# Minibinder variants against GDP-mannose pyrophosphatase

The target is GDP-mannose pyrophosphatase from Pseudomonadota.

Target sequence: MIFRKKLKNLQLSNNINLINKKFKKNQYYHYLKTPNLSLVIPIINNKIIVVSQKRIPINKINYEFPCGNIEKNETPLITAKKELLEETGFESNKFIKVISFYTEPGRLTSKMNVFFSKELIKIGNPEKGIKIHLFDKRKIFELIKNNRFNNSSHIAAFLFFLNQRIT

Starting binder: SPYLDPDRDFAEFKRALERTGDGFDAFVRAFWRAFNRAQRRFGPVDIDSFFDAFLRAFERSSERDGSGADEAVLS

Co-folded model of the target and the binder:
């Protein structure tokens, strides 16, 4: 985002900073320094655990994979395990790395780390406000087509996961 | 979209469907072939934008063909 107006850098929260970087004479580039992320695609046989919750910024229920911020001193894998447990109540010791990519490099610094997991064991309950669903790949694709699974980075994660399973 | 060849992409889908009998698998294979071609020709391509364009073109090709190709993807 390029503007002619200078803004100060602002800490918006512990994990989010507004950055104003001089780009050219009288032009500034504004972006957010945001945490890196871990996402897990949890597999039970031929089906996948999908979560749904109300997302405050869009005021809609959205279908997604378990995903969360990588906190200070956590690895992407540790975060993936933690978010799986917190959001779904499942645990696994078998995580496979799929890919990493930048989610919105024009505006955000966040890098997504994508895993899939197998051999799940339910040891707790989903976090309050999160519902879990067990869908096959075709159902997930249907939700994508109908804009109910509607997070571009999660759609990209799903596509990269499918490429590994087919090849 | 300059990144797509919808007639070629749909023909590749139909060949994969004939070979495997799995419409979802055929769709995903056709997508990745098209995406890889676009990257070779134009350099890095945003996968989200490419997927959206590919899906729209596929749906149009399916409607023109009338064979129920989109139903085969979900069956």
């Amino acid at each position: 985002m390029i503007f002619r107006k200078k803004l100060k850098n602002l800490q918006l929260s512990n994990n989010i900073n507004l950055i104003n970087k001089k780009f050219k004479k009288n032009q500034y580039y504004h972006y957010l320094k945001t945490p890196n992320l871990s996402l897990v695609i949890p597999i039970i046989n031929n089906k996948i655990i999908v979560v749904s919750q109300k997302r405050i910024p869009i005021n809609k229920i959205n279908y997604e994979f378990p995903c969360g911020n990588i906190e200070k001193n956590e690895t992407p894998l540790i975060t993936a395990k933690k978010e799986l447990l917190e959001e779904t109540g499942f645990e696994s010791n078998k995580f496979i790395k799929v890919i990493s990519f930048y989610t919105e490099p024009g505006r955000l610094t966040s890098k997504m780390n994508v895993f899939f997991s197998k051999e799940l064991i339910k040891i707790g309950n989903p976090e309050k406000g999160i519902k879990i669903h067990l869908f096959d790949k075709r159902k997930i694709f249907e939700l994508i087509k109908n804009n109910r699974f509607n997070n571009s980075s999660h759609i990209a994660a799903f596509l990269f996961f499918l490429n590994q399973r087919i090849t | 979209s300059p990144y797509l060849d919808p007639d070629r992409d749909f023909a590749e889908f139909k060949r994969a469907l004939e070979r495997t009998g799995d419409g979802f698998d055929a769709f995903v294979r056709a997508f990745w072939r098209a995406f890889n071609r676009a990257q070779r020709r134009f350099g890095p391509v945003d996968i989200d934008s490419f997927f959206d364009a590919f899906l729209r073109a596929f749906e149009r090709s399916s409607e023109r063909d009338g064979s129920g190709a989109d139903e085969a993807v979900l069956s």

All structures and binding outcomes here are computer predictions, not measurements.

## Design 1

Problem: The starting binder, the first template, takes V to F at position 28 and S to E at position 75. Is predicted binding up, down or flat?

Solution: Far down. In the template, V28 lies against target L162 and I166, and S75 makes a backbone hydrogen bond with target R138. The variant has no reliable placement, so crowding by the larger ring is only a guess.

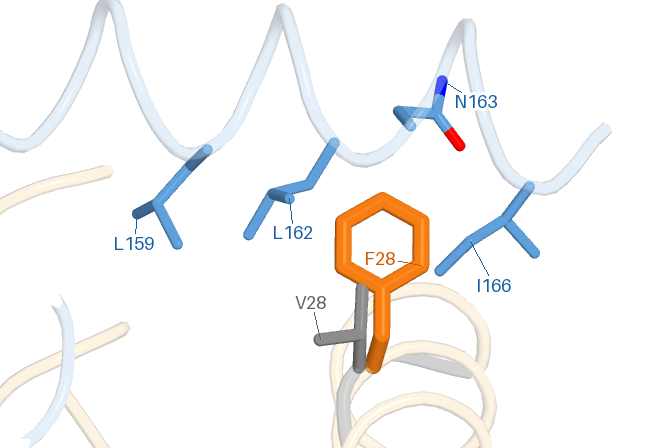
V to F at position 28 on the template's pose (old side chain gray, new orange), near target L162 and I166 (blue). Dashes in these pictures mark polar contacts in a single prediction; the text follows the consensus of the predictions, so the two can differ.

## Design 2

Problem: How do G to P at position 23 and D to M at position 70 look for binding?

Solution: Promising: predicted binding improves, and this becomes the template. Position 23 makes no steady target contact either way. In helix 4, M70 rests against target K145, which D70 does not, and binder E59 also gains packing there.

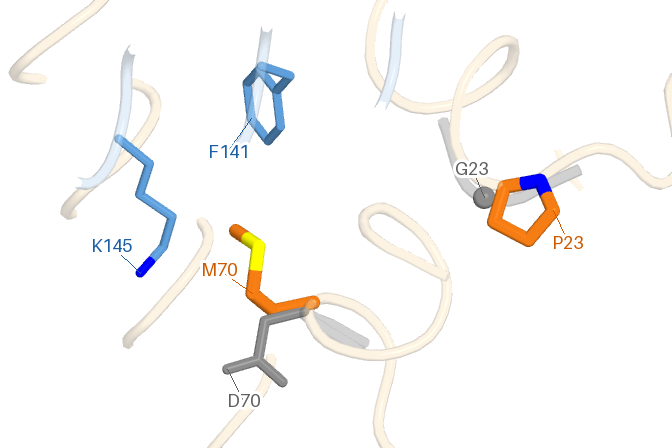
G to P at position 23 and D to M at position 70, with target F141 and K145.

## Design 3

Problem: Are F to W at position 24 and V to F at position 73 a help, a hindrance or neither?

Solution: A major hindrance to predicted binding. Binder F24 nestles among target K137, R138, F141 and L162, and binder V73 also meets F141. Enlarging both may overfill this area, though the model finds no dependable pose to confirm it.

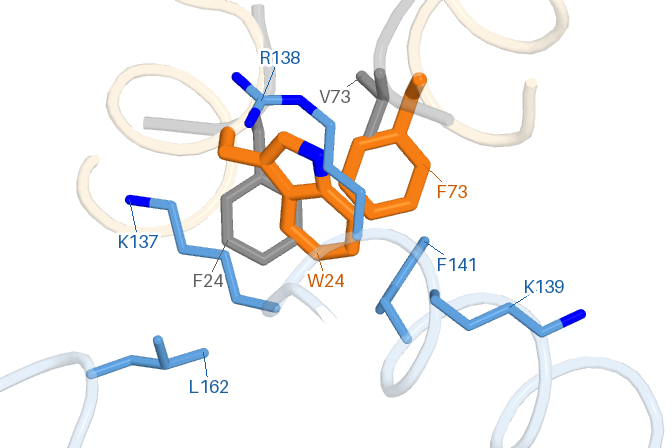
F to W at position 24 and V to F at position 73 on the template's pose, with target R138, F141 and L162.

## Design 4

Problem: With L to D at position 74, is binding tightened or loosened?

Solution: Greatly loosened, by the look of the prediction. L74, in helix 4, covers target F141 and E142, and the variant cannot be placed with confidence. Aspartate probably loses that nonpolar cover while bringing a negative charge near E142.

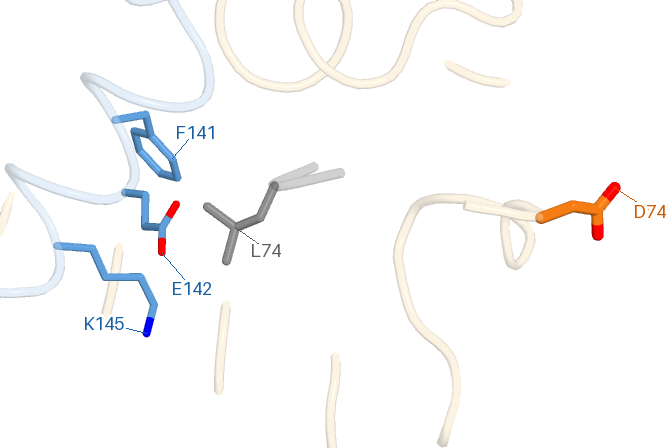
L to D at position 74 on the template's pose, with target F141 and E142.

## Design 5

Problem: With F to Y at position 27 and D to F at position 52, would the complex be more or less stable?

Solution: More stable, as modelled, and this becomes the template. Y27 keeps the contact with target F141. In helix 3, F52 reaches target I144 and I155, where aspartate has no steady partner. Covering this hydrophobic patch may outweigh the packing lost by binder E59, M70 and V73, though neither mutation is tested alone.

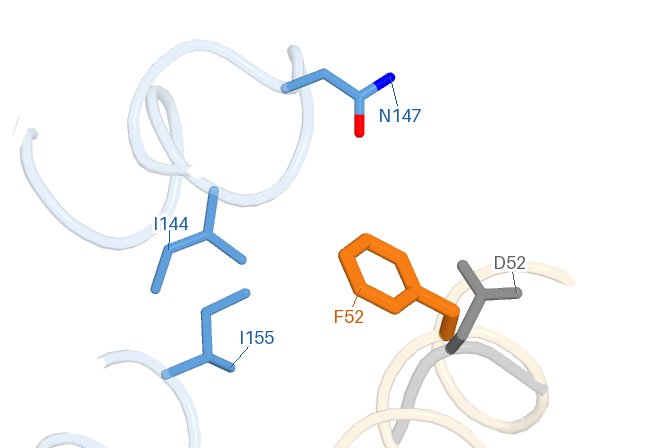
D to F at position 52, with target I144 and I155.

## Design 6

Problem: Up, down or flat: binding after L to M at position 74?

Solution: Down, in the prediction. Methionine touches target F141 and E142 just as leucine does, so the contacts do not explain the drop. Leucine's branched, less flexible shape may fit better.

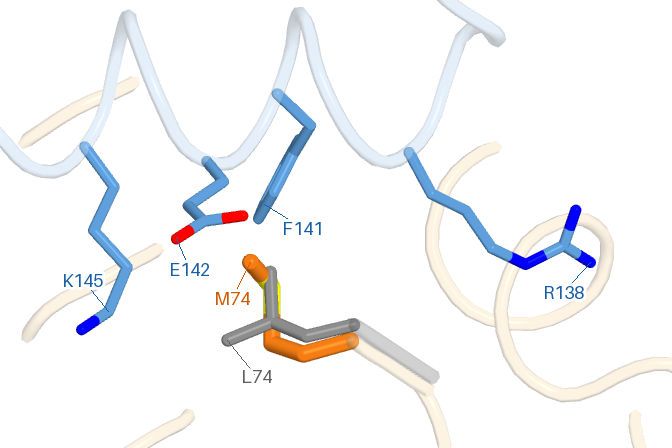
L to M at position 74, with target F141 and E142.

## Design 7

Problem: How do R to D at position 29 and L to H at position 74 look for binding?

Solution: Poor; predicted binding deteriorates sharply. R29 has no lasting contact in the template, and D29 only grazes target I166. H74 keeps target F141 and hydrogen-bonds to K145 but loses E142, while binder V73 regains F141. The polar ring is the likelier cause, given the other losses at position 74.

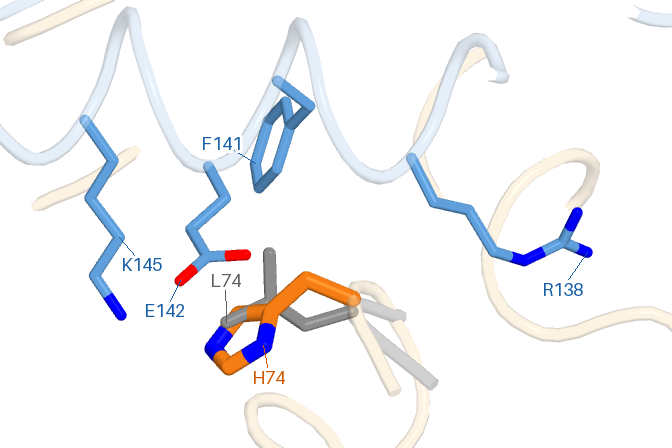
L to H at position 74, with target F141, E142 and K145.

## Design 8

Problem: What is the verdict on M to D at position 70: help, hindrance or neither?

Solution: A hindrance to computed binding. M70 now only brushes target K145, and aspartate holds no steady contact despite its opposite charge. This lone reversal suggests that methionine contributes to the gain in design 2.

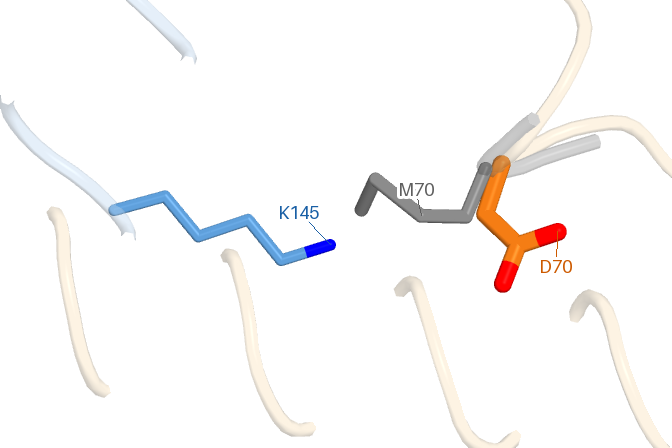
M to D at position 70, with target K145.

## Design 9

Problem: Does D to Y at position 48 tighten or loosen binding?

Solution: Seemingly neither in the model, so the template stays. Tyrosine keeps the contact with target S152 and adds I155, but binder F52 loses its own contact with I155. The two changes may cancel.

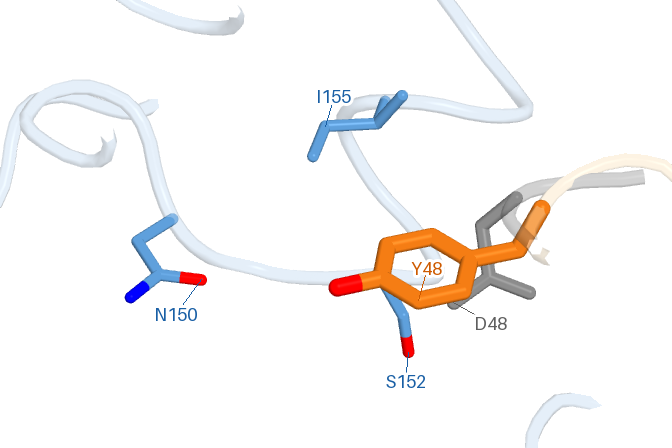
D to Y at position 48, with target S152 and I155.

## Design 10

Problem: Would F to N at position 52 and E to K at position 59 make the complex more or less stable?

Solution: Far less stable, the model predicts, with no trustworthy pose. In the template, F52 covers target I144 and I155, and E59 forms a salt bridge with target K145. Asparagine is poorly suited to a greasy patch and lysine could repel K145, so either may be responsible.

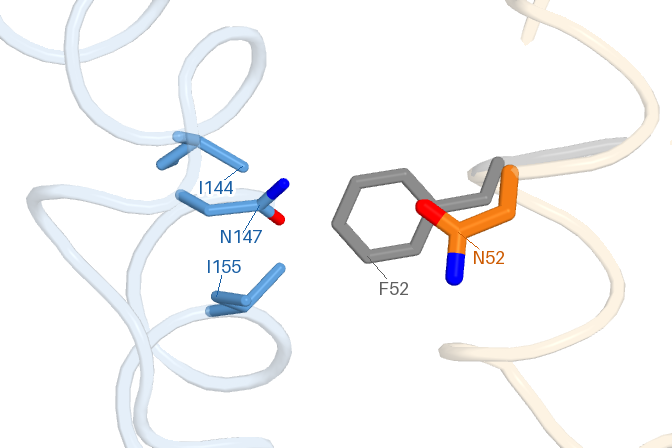
F to N at position 52 on the template's pose, with target I144 and I155.

## Design 11

Problem: Is binding up, down or flat after D to N at position 22 and F to L at position 52?

Solution: Predicted binding is far down, and the placement is uncertain. Neutral asparagine cannot keep the salt bridge from binder D22 to target R138. Leucine may also cover target I144 and I155 less fully than a ring does.

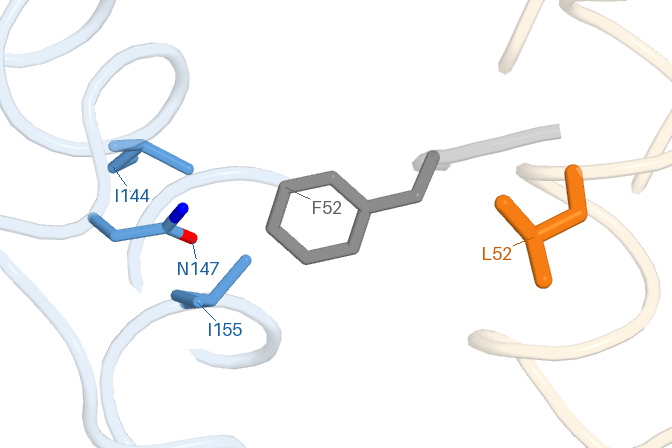
F to L at position 52 on the template's pose, with target I144 and I155.

## Design 12

Problem: How does binding look with W to V at position 32 and V to E at position 73?

Solution: Very poor; modelled binding falls steeply, leaving no convincing pose. Binder W32 lies against target L159, F160 and N163 and hydrogen-bonds to the L159 backbone, whereas binder V73 only skims target R138 and F141. Losing the large ring plausibly matters more.

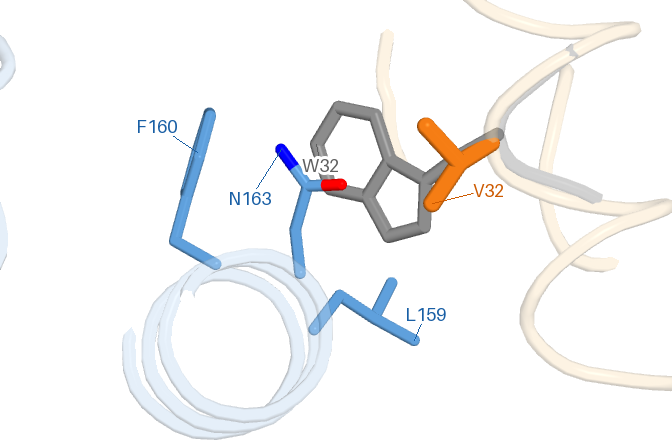
W to V at position 32 on the template's pose, with target L159, F160 and N163.

## Design 13

Problem: Do P to G at position 23 and F to D at position 52 help binding, hinder it or neither?

Solution: They greatly hinder predicted binding, and the binder shifts on the target. Neither residue at position 23 has a steady target contact, while D52 gives up target I144 and I155. That loss is a likely cause, though glycine's flexibility may contribute.

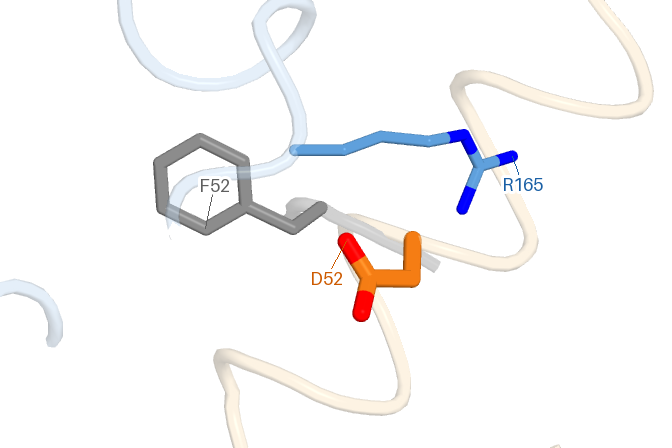
F to D at position 52, with the template laid onto the new pose and target R165 shown.

## Design 14

Problem: With F to W at position 51, is binding tightened or loosened?

Solution: Much loosened, in the prediction. Both rings touch target F141, I144 and L159, and binder D25 even gains a salt bridge to target K137. The contacts leave the loss unexplained; tryptophan may be too bulky for this central site.

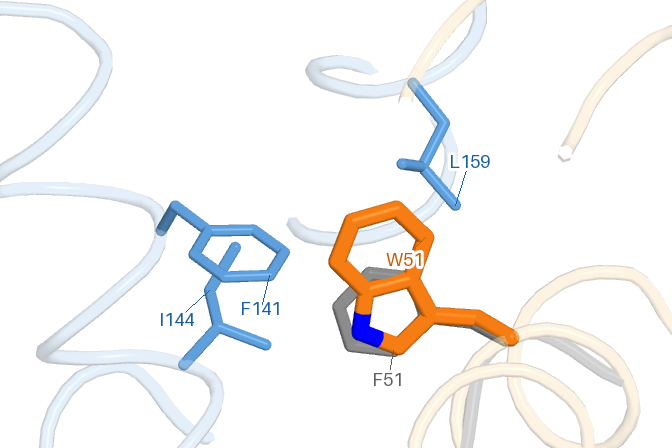
F to W at position 51, with target F141, I144 and L159.

## Design 15

Problem: If the binder takes W to Y at position 32 and S to Q at position 75, is the complex more or less stable?

Solution: Much less stable, as computed. Both positions keep their hydrogen bonds, but Y32 misses target F160. Binder F24 and D48 lose target L162 and S152, respectively, while helix 4 gains packing on target F141 and K145. The smaller ring may seat the binder less well.

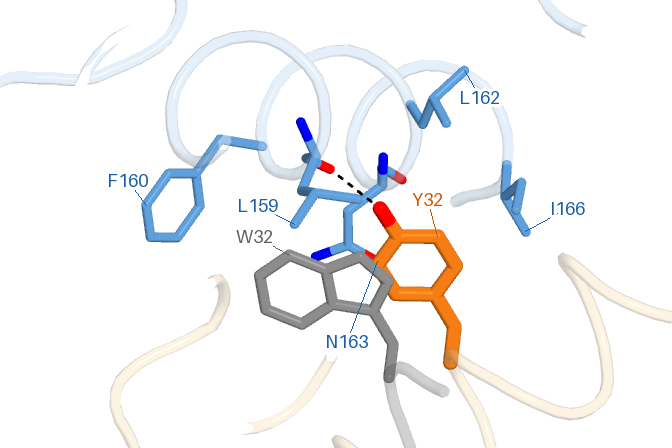
W to Y at position 32, with target L159, F160 and N163.

## Design 16

Problem: Up, down or flat: binding after F to R at position 31 and F to L at position 52?

Solution: Far down in the model, with no reliable pose. Binder F31 sits against target L159, where a charge is probably costly to bury. Leucine at position 52 also appears in design 11, so weaker cover of target I144 and I155 may share the blame.

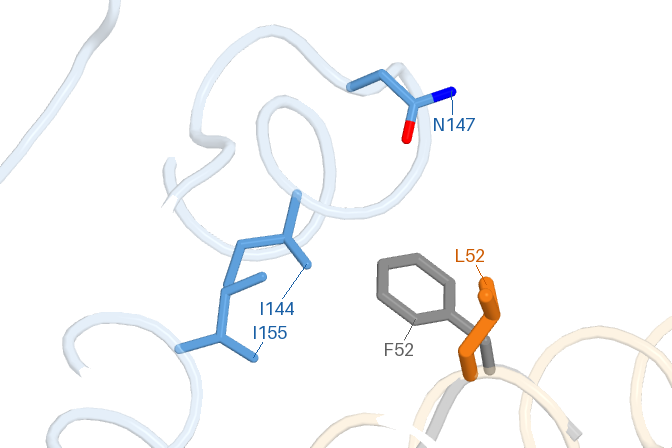
F to L at position 52 on the template's pose, with target I144 and I155.

## Design 17

Problem: How does D to V at position 48 look for binding?

Solution: Promising: predicted binding improves, and the mutation is kept. Aspartate touches only target S152, while valine adds I155 and A156. Since tyrosine brings no gain, removing the charge seems insufficient. Compact valine probably fills the space without displacing binder F52.

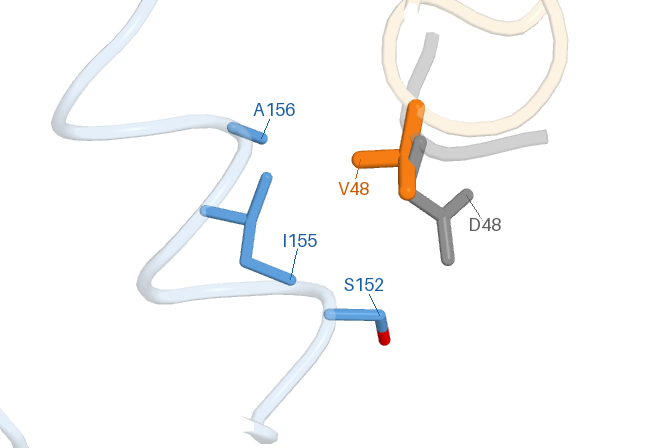
D to V at position 48, with target S152, I155 and A156.

## What the target wants

Design 17 is the best overall, with predicted binding far better than the start's. It carries the new residues P23, Y27, V48, F52 and M70.

Final binder: SPYLDPDRDFAEFKRALERTGDPFDAYVRAFWRAFNRAQRRFGPVDIVSFFFAFLRAFERSSERDGSGAMEAVLS

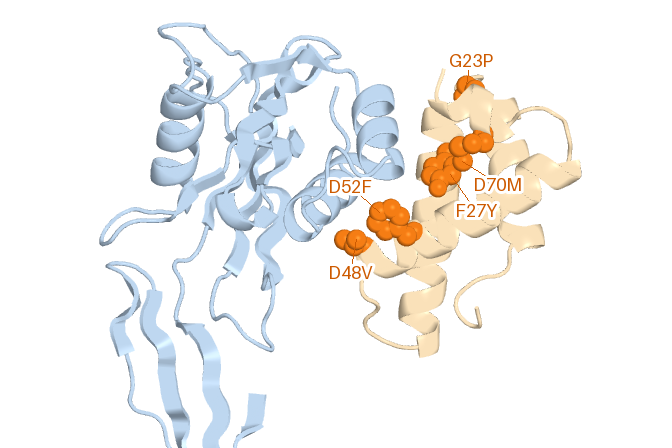
The final complex, with the target pale blue, the binder pale orange and side chains that differ from the start as orange spheres.

The predictions favor closely fitted hydrophobic cover over the target's helical surface at F141, I144, I155, A156, L159, F160 and L162. Binder helix 2 supplies rings at F24, Y27, F31 and W32, alongside the smaller V28. Helix 3 adds I47, a compact nonpolar residue at position 48, and phenylalanines at 51 and 52. In helix 4, leucine is preferred at 74, and methionine over aspartate at 70. Acidic binder residues D22 and E59 pair with target R138 and K145, although neither is tested alone.

The predictions disfavor tryptophan at 51 and aspartate or methionine at 74. Paired mutations also argue, less directly, against enlarging 24, 28 or 73, shrinking 32 or 52, charging 31, or breaking either salt bridge. Fit appears to count for more than bulk.